Q: The target is a DUF3606 domain-containing protein from Sphingomonadaceae: MFRSAARPDDKDARGPQDRARIALGEDYEVDYWTGKFGVSKETLEAAVKAVGNGADAVEQHLKG

The starting minibinder is: PLLAAILRIIRLLRKMKRAKSARRKLRYIRQIVRNIRLAYNIIKRLVKLGPGAPGGISPATARAIKAILISLFAQANDVQDRALAQ

Structure prediction before any mutation:
């Protein structure tokens, strides 16, 4: 019975991490994402709390 | 020093557009982000000085410069997104 050694190469699928993640602690990212999605900072922050910091997930949430 | 950071970002973006792989483009995005962060810190200090002090800027000027930086960041993200979609 082999325990996997938590090797990243065994998880070849690089998910949305290759796309942007929203970093609310960075002023330029807040400026970028609020402008891109056409939302307030408060709305952006709420979306990140609801669905995480993945840009695609936040966009889907805000569209919905 | 603010203009220099902006010019570096522009040069990095040109290099990123020419890079052949998404991994190479990612290296340039990291450098672009670093320079944007540096520029934001410089802007913060210049606003704190105020437009009455040498080198200081108004909040309105700061917003205009930030808009330029955000446009450059948007171009970098578009280049990366296109490379990943390829």
């Amino acid at each position: 019975m082999f325990r996997s050694a938590a090797r990243p190469d065994d998880k070849d699928a690089r998910g949305p991490q290759d796309r942007a993640r929203i970093a609310l602690g960075e002023d330029y990212e807040v400026d970028y994402w609020t402008g891109k999605f056409g939302v307030s900072k408060e709305t952006l922050e709420a979306a990140v709390k609801a669905v995480g910091n993945g840009a695609d997930a936040v966009e889907q949430h805000l569209k919905g | 020093p603010l203009l220099a950071a902006i010019l570096r970002i522009i040069r990095l973006l040109r290099k990123m557009k020419r890079a052949k792989s998404a991994r190479r483009k990612l290296r340039y995005i990291r450098q672009i982000v670093r320079n944007i962060r540096l520029a934001y810190n410089i802007i913060k200090r210049l606003v704190k000085l105020g437009p009455g002090a040498p080198g200081g800027i108004s909040p309105a000027t700061a917003r205009a410069i930030k808009a330029i930086l955000i446009s450059l960041f948007a171009q970098a993200n578009d280049v990366q997104d296109r490379a990943l979609a390829q």

How does it sit?

A: These structures and outcomes are computed rather than measured, so real binding may differ. Binder helices 2 and 3 gather around two target tyrosines. V33, I36 and Y40 meet target Y28, A74 and N77 meet target Y32, and I70 and F73 touch both. Binder Y40 hydrogen-bonds to target D31, while R37 and D81 form salt bridges with target E26 and R19, respectively.

Q: Binder I70 rests against target Y28, D31 and Y32. What does I70R do?

A: It is predicted to bind worse, and no reliable pose emerges. Despite the nearby aspartate, a long, charged side chain probably fits poorly against the rings.

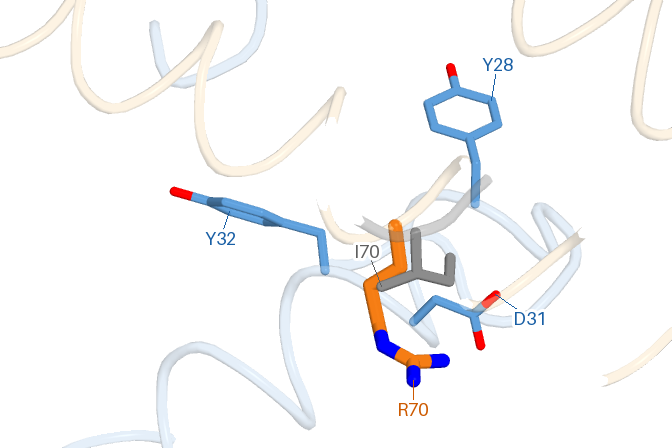
I70R beside target Y28, D31 and Y32, with the old side chain gray, the new one orange and target residues blue. Only one of the repeated predictions is pictured each time, with dashes for its possible hydrogen bonds; the text goes by what most predictions agree on, which may be fewer bonds.

Q: And L84Y, where the helix 3 leucine grazes target R19?

A: The prediction is about level. Tyrosine skims target D12 and R14, apparently adding little, and the shifted binder loses its D81 salt bridge.

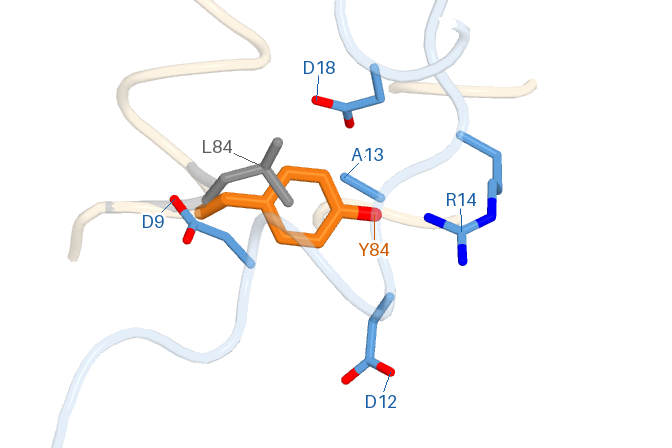
L84Y with target D12, R14 and D18.

Q: Binder Y40 contacts target D27, Y28 and D31. What about Y40M?

A: Predicted binding hardly changes. Methionine keeps only target Y28, and the binder moves, losing contacts including the R37 salt bridge. New packing by binder L26 and I29 along target D18 to A20 may compensate.

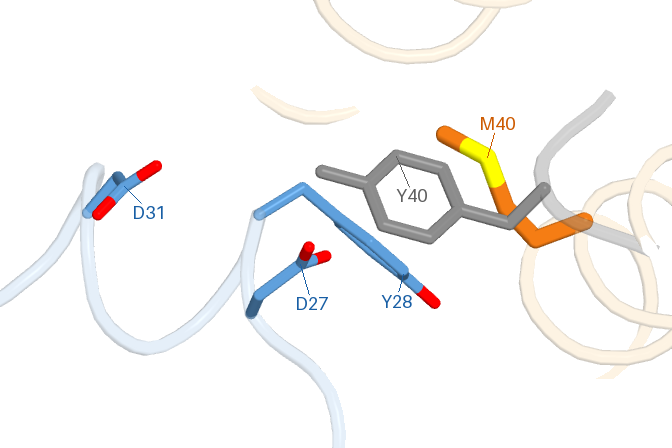
Y40M with target D27, Y28 and D31.

Q: Binder N77 hydrogen-bonds to target Y32, while Q80 has no regular partner. How does N77D+Q80M fare?

A: The calculation has no clear preference. D77 keeps that bond and adds a salt bridge to target R19, which M80 also touches, yet these contacts bring no net gain.

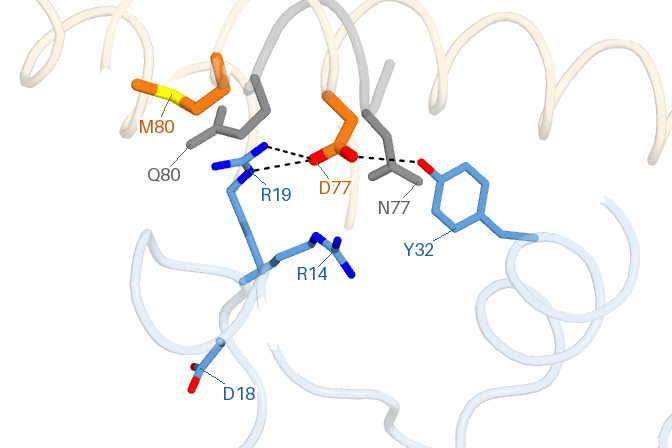
N77D+Q80M with target R19 and Y32.

Q: What of I36M, where isoleucine lies against target Y28?

A: The modelled interface improves, making this variant the running best. Methionine still meets Y28, perhaps adapting to the ring more easily than branched isoleucine. The contacts alone don't explain it: the shifted binder loses V33's packing, N77's hydrogen bond and D81's salt bridge.

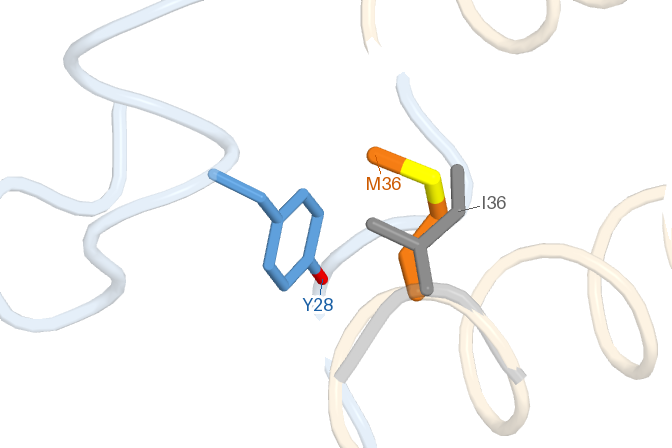
I36M with target Y28.

Q: Binder I70 now touches target D31 and Y32. What happens with I70F?

A: It is a poorer predicted binder, with no dependable placement. The rigid ring may be too bulky for a site that accommodates isoleucine.

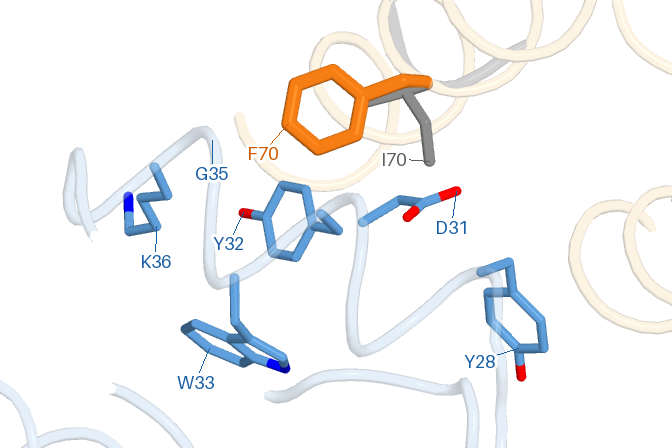
I70F with target Y28, D31 and Y32.

Q: And I70V+D81I, changing that isoleucine and the binder's now unpaired aspartate?

A: The calculation disfavors it. Valine keeps target D31 but loses Y32, I81 grazes target Q17, and binder N77 regains its hydrogen bond. Valine may be too short, though either edit could be responsible.

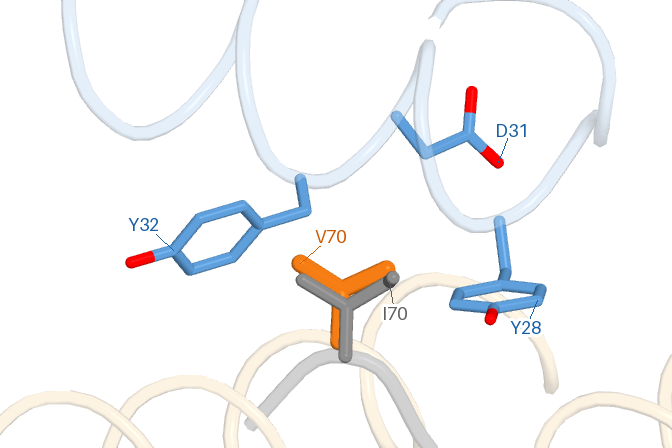
I70V with target Y28, D31 and Y32.

Q: Binder V33 now only brushes target Y28, and R82 has no lasting contact. What about V33K+R82A?

A: It is predicted to bind far better and becomes the running best. In an adjusted pose, K33 lies against target Y28, plausibly because lysine's long hydrocarbon stem reaches farther than valine. A82 remains unengaged, but the two contributions cannot be separated.

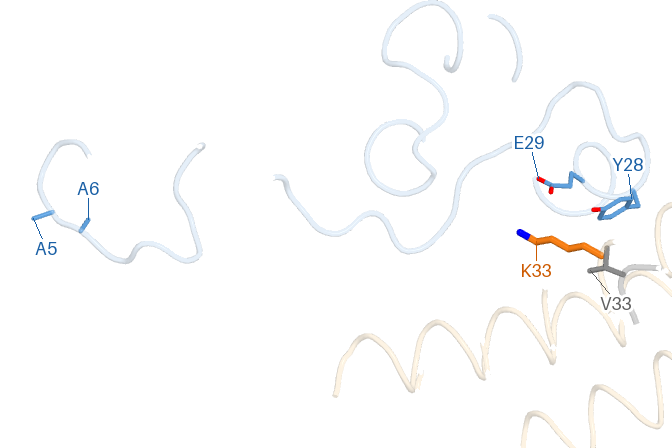
V33K with target Y28 and E29.

Q: Binder R37 pairs with target E26 and touches Y28, while binder A74 meets target Y32. What does R37E+A74V do?

A: The modelled interface deteriorates. Both positions keep their neighbors, but E37 puts a negative charge beside target E26. Repulsion replacing a salt bridge is a likely cause, although valine may contribute.

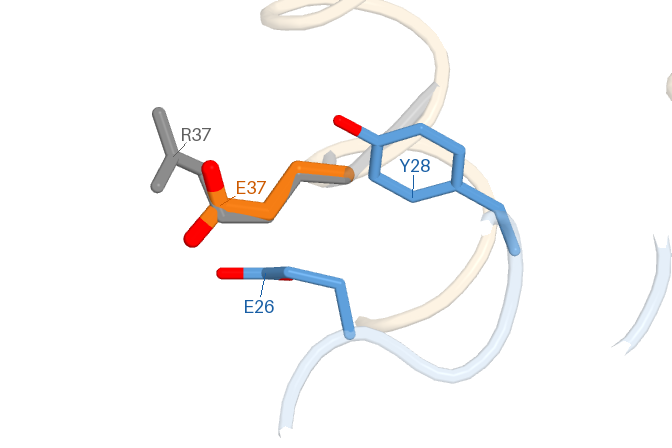
R37E with target E26 and Y28.

Q: And A85E, at a helix 3 position with no stable target contact?

A: It is computed to be neutral. Glutamate finds no partner either, which probably explains the indifference.

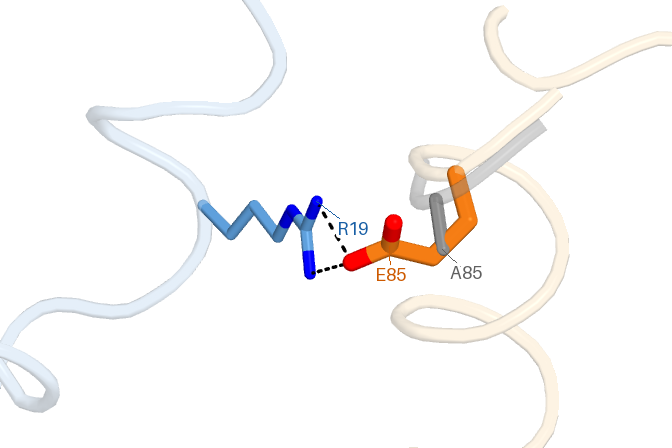
A85E with target R19.

Q: Binder N77 leans on target Y32, and L84 skims target R19. How about N77G+L84V?

A: It is predicted to bind far worse. The pose changes, with G77 scarcely reaching target Y32 and V84 grazing target D18. Glycine removes a packing side chain and may loosen helix 3, though its effect is not isolated.

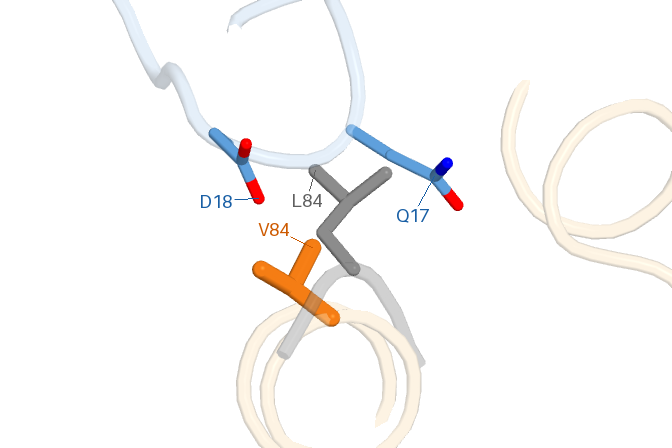
L84V with target Q17 and D18.

Q: Binder F73 spans target Y28 and Y32. What follows from F73D?

A: It is strongly disfavored by the calculation. Aspartate keeps only Y28, and binder I70 also loses target Y32. New salt bridges from binder K44 and D81 to target D27 and R19 apparently cannot replace the aromatic packing.

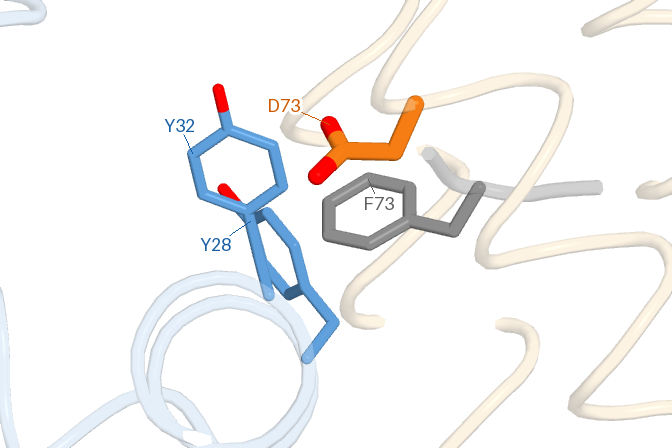
F73D with target Y28 and Y32.

Q: And F73A, at that same contact with both tyrosines?

A: This is a much poorer predicted binder too. Alanine just brushes target Y32, and binder A74 loses that ring, although N77 hydrogen-bonds to it. Since alanine is uncharged, the missing phenyl ring is the likely common problem.

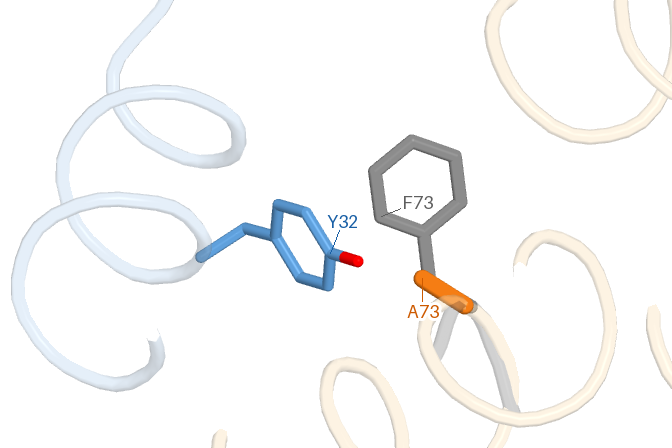
F73A with target Y32.

Q: What does L84E make of the leucine's light contact with target R19?

A: Predicted binding stays much the same. Glutamate rests against R19 without forming a salt bridge.

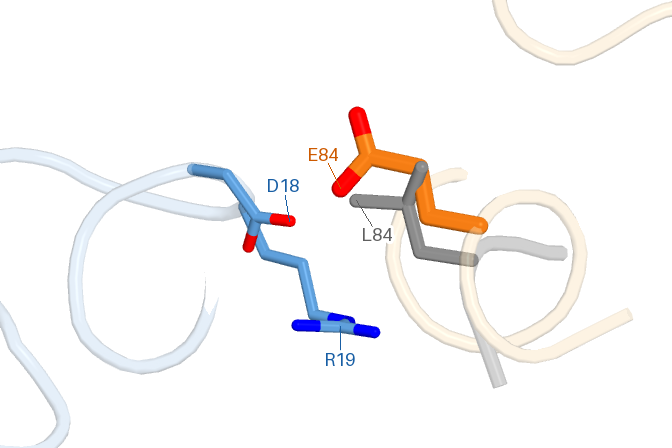
L84E with target D18 and R19.

Q: And L84D, replacing that leucine with a shorter acid?

A: Again the prediction is about even. The binder shifts, and its D84 and D81 both form salt bridges with target R19. Such pairs may barely repay the cost of shedding water. Neither L84 edit is kept.

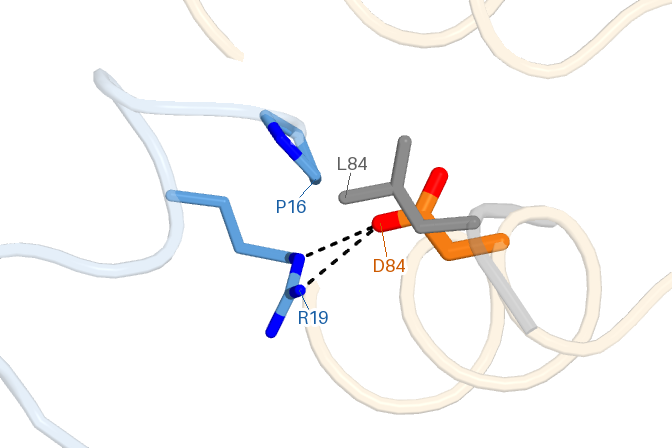
L84D with target P16 and R19.

Q: Binder Q80, on helix 3, has no consistent partner. What about Q80R?

A: It is computed to be favorable and joins the running best. The pose adjusts and arginine lies against target A20. No salt bridge appears for it, so its reach may matter more than its charge.

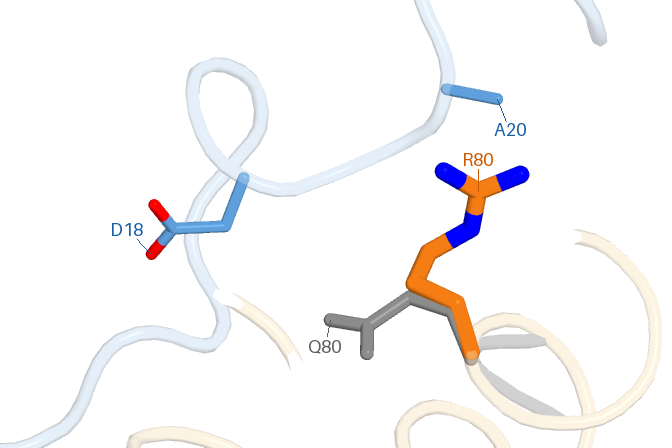
Q80R with target D18 and A20.

Q: Binder K33 meets target Y28, and A74 meets target Y32. How does K33N+A74W fare?

A: The modelled interface deteriorates sharply. N33 trades packing for a backbone hydrogen bond with target Y28, while W74 touches target Y32 and K36 in a shifted pose. Losing lysine's reach, adding tryptophan's bulk, or both could explain it.

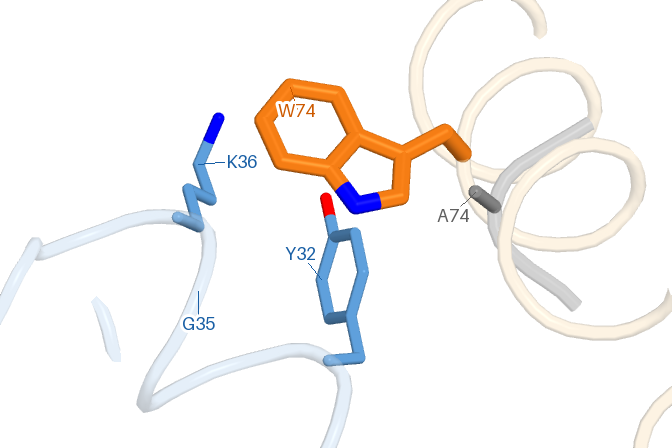
A74W with target Y32, G35 and K36.

Q: Which design comes out best overall?

A: The one carrying V33K+I36M+Q80R+R82A, which is predicted to bind far better than the start: PLLAAILRIIRLLRKMKRAKSARRKLRYIRQIKRNMRLAYNIIKRLVKLGPGAPGGISPATARAIKAILISLFAQANDVRDAALAQ

Its interface is confidently modelled. Beyond the tyrosine patch, binder R23 and L26 touch target K11 and D18, and binder Q86 makes a backbone hydrogen bond with target R14.

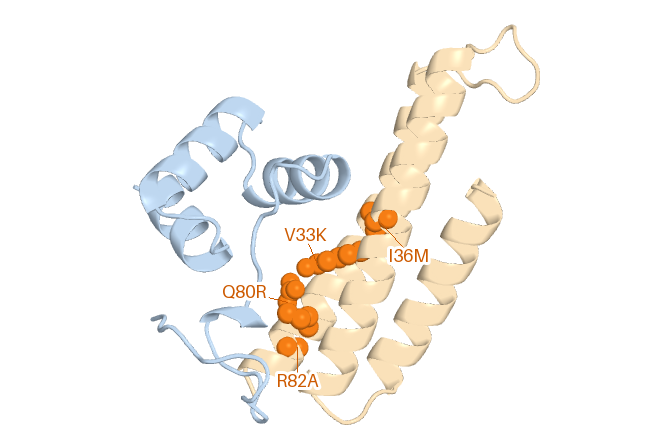
The final complex, with the target pale blue, the binder pale orange and side chains that differ from the start as orange spheres.

Q: So what does this target want from a binder?

A: The predictions favor close packing around target Y28 and Y32. On binder helix 3, that means an aromatic ring at 73 and a medium-sized aliphatic residue such as isoleucine at 70. Paired edits suggest keeping 74 small and retaining a side chain at 77. Long, flexible side chains are favored at binder 36 and probably 33, against target Y28, and arginine at 80, against target A20. Binder R37 complements target E26, while Y40 bonds to target D31 but can give way to methionine.

The predictions argue against removing the ring at binder 73 or putting charge or bulk at 70, and, less certainly, against an acid at 37 or glycine at 77. Extra salt bridges to target R19 bring no clear computed benefit, so covering the two tyrosines comes first.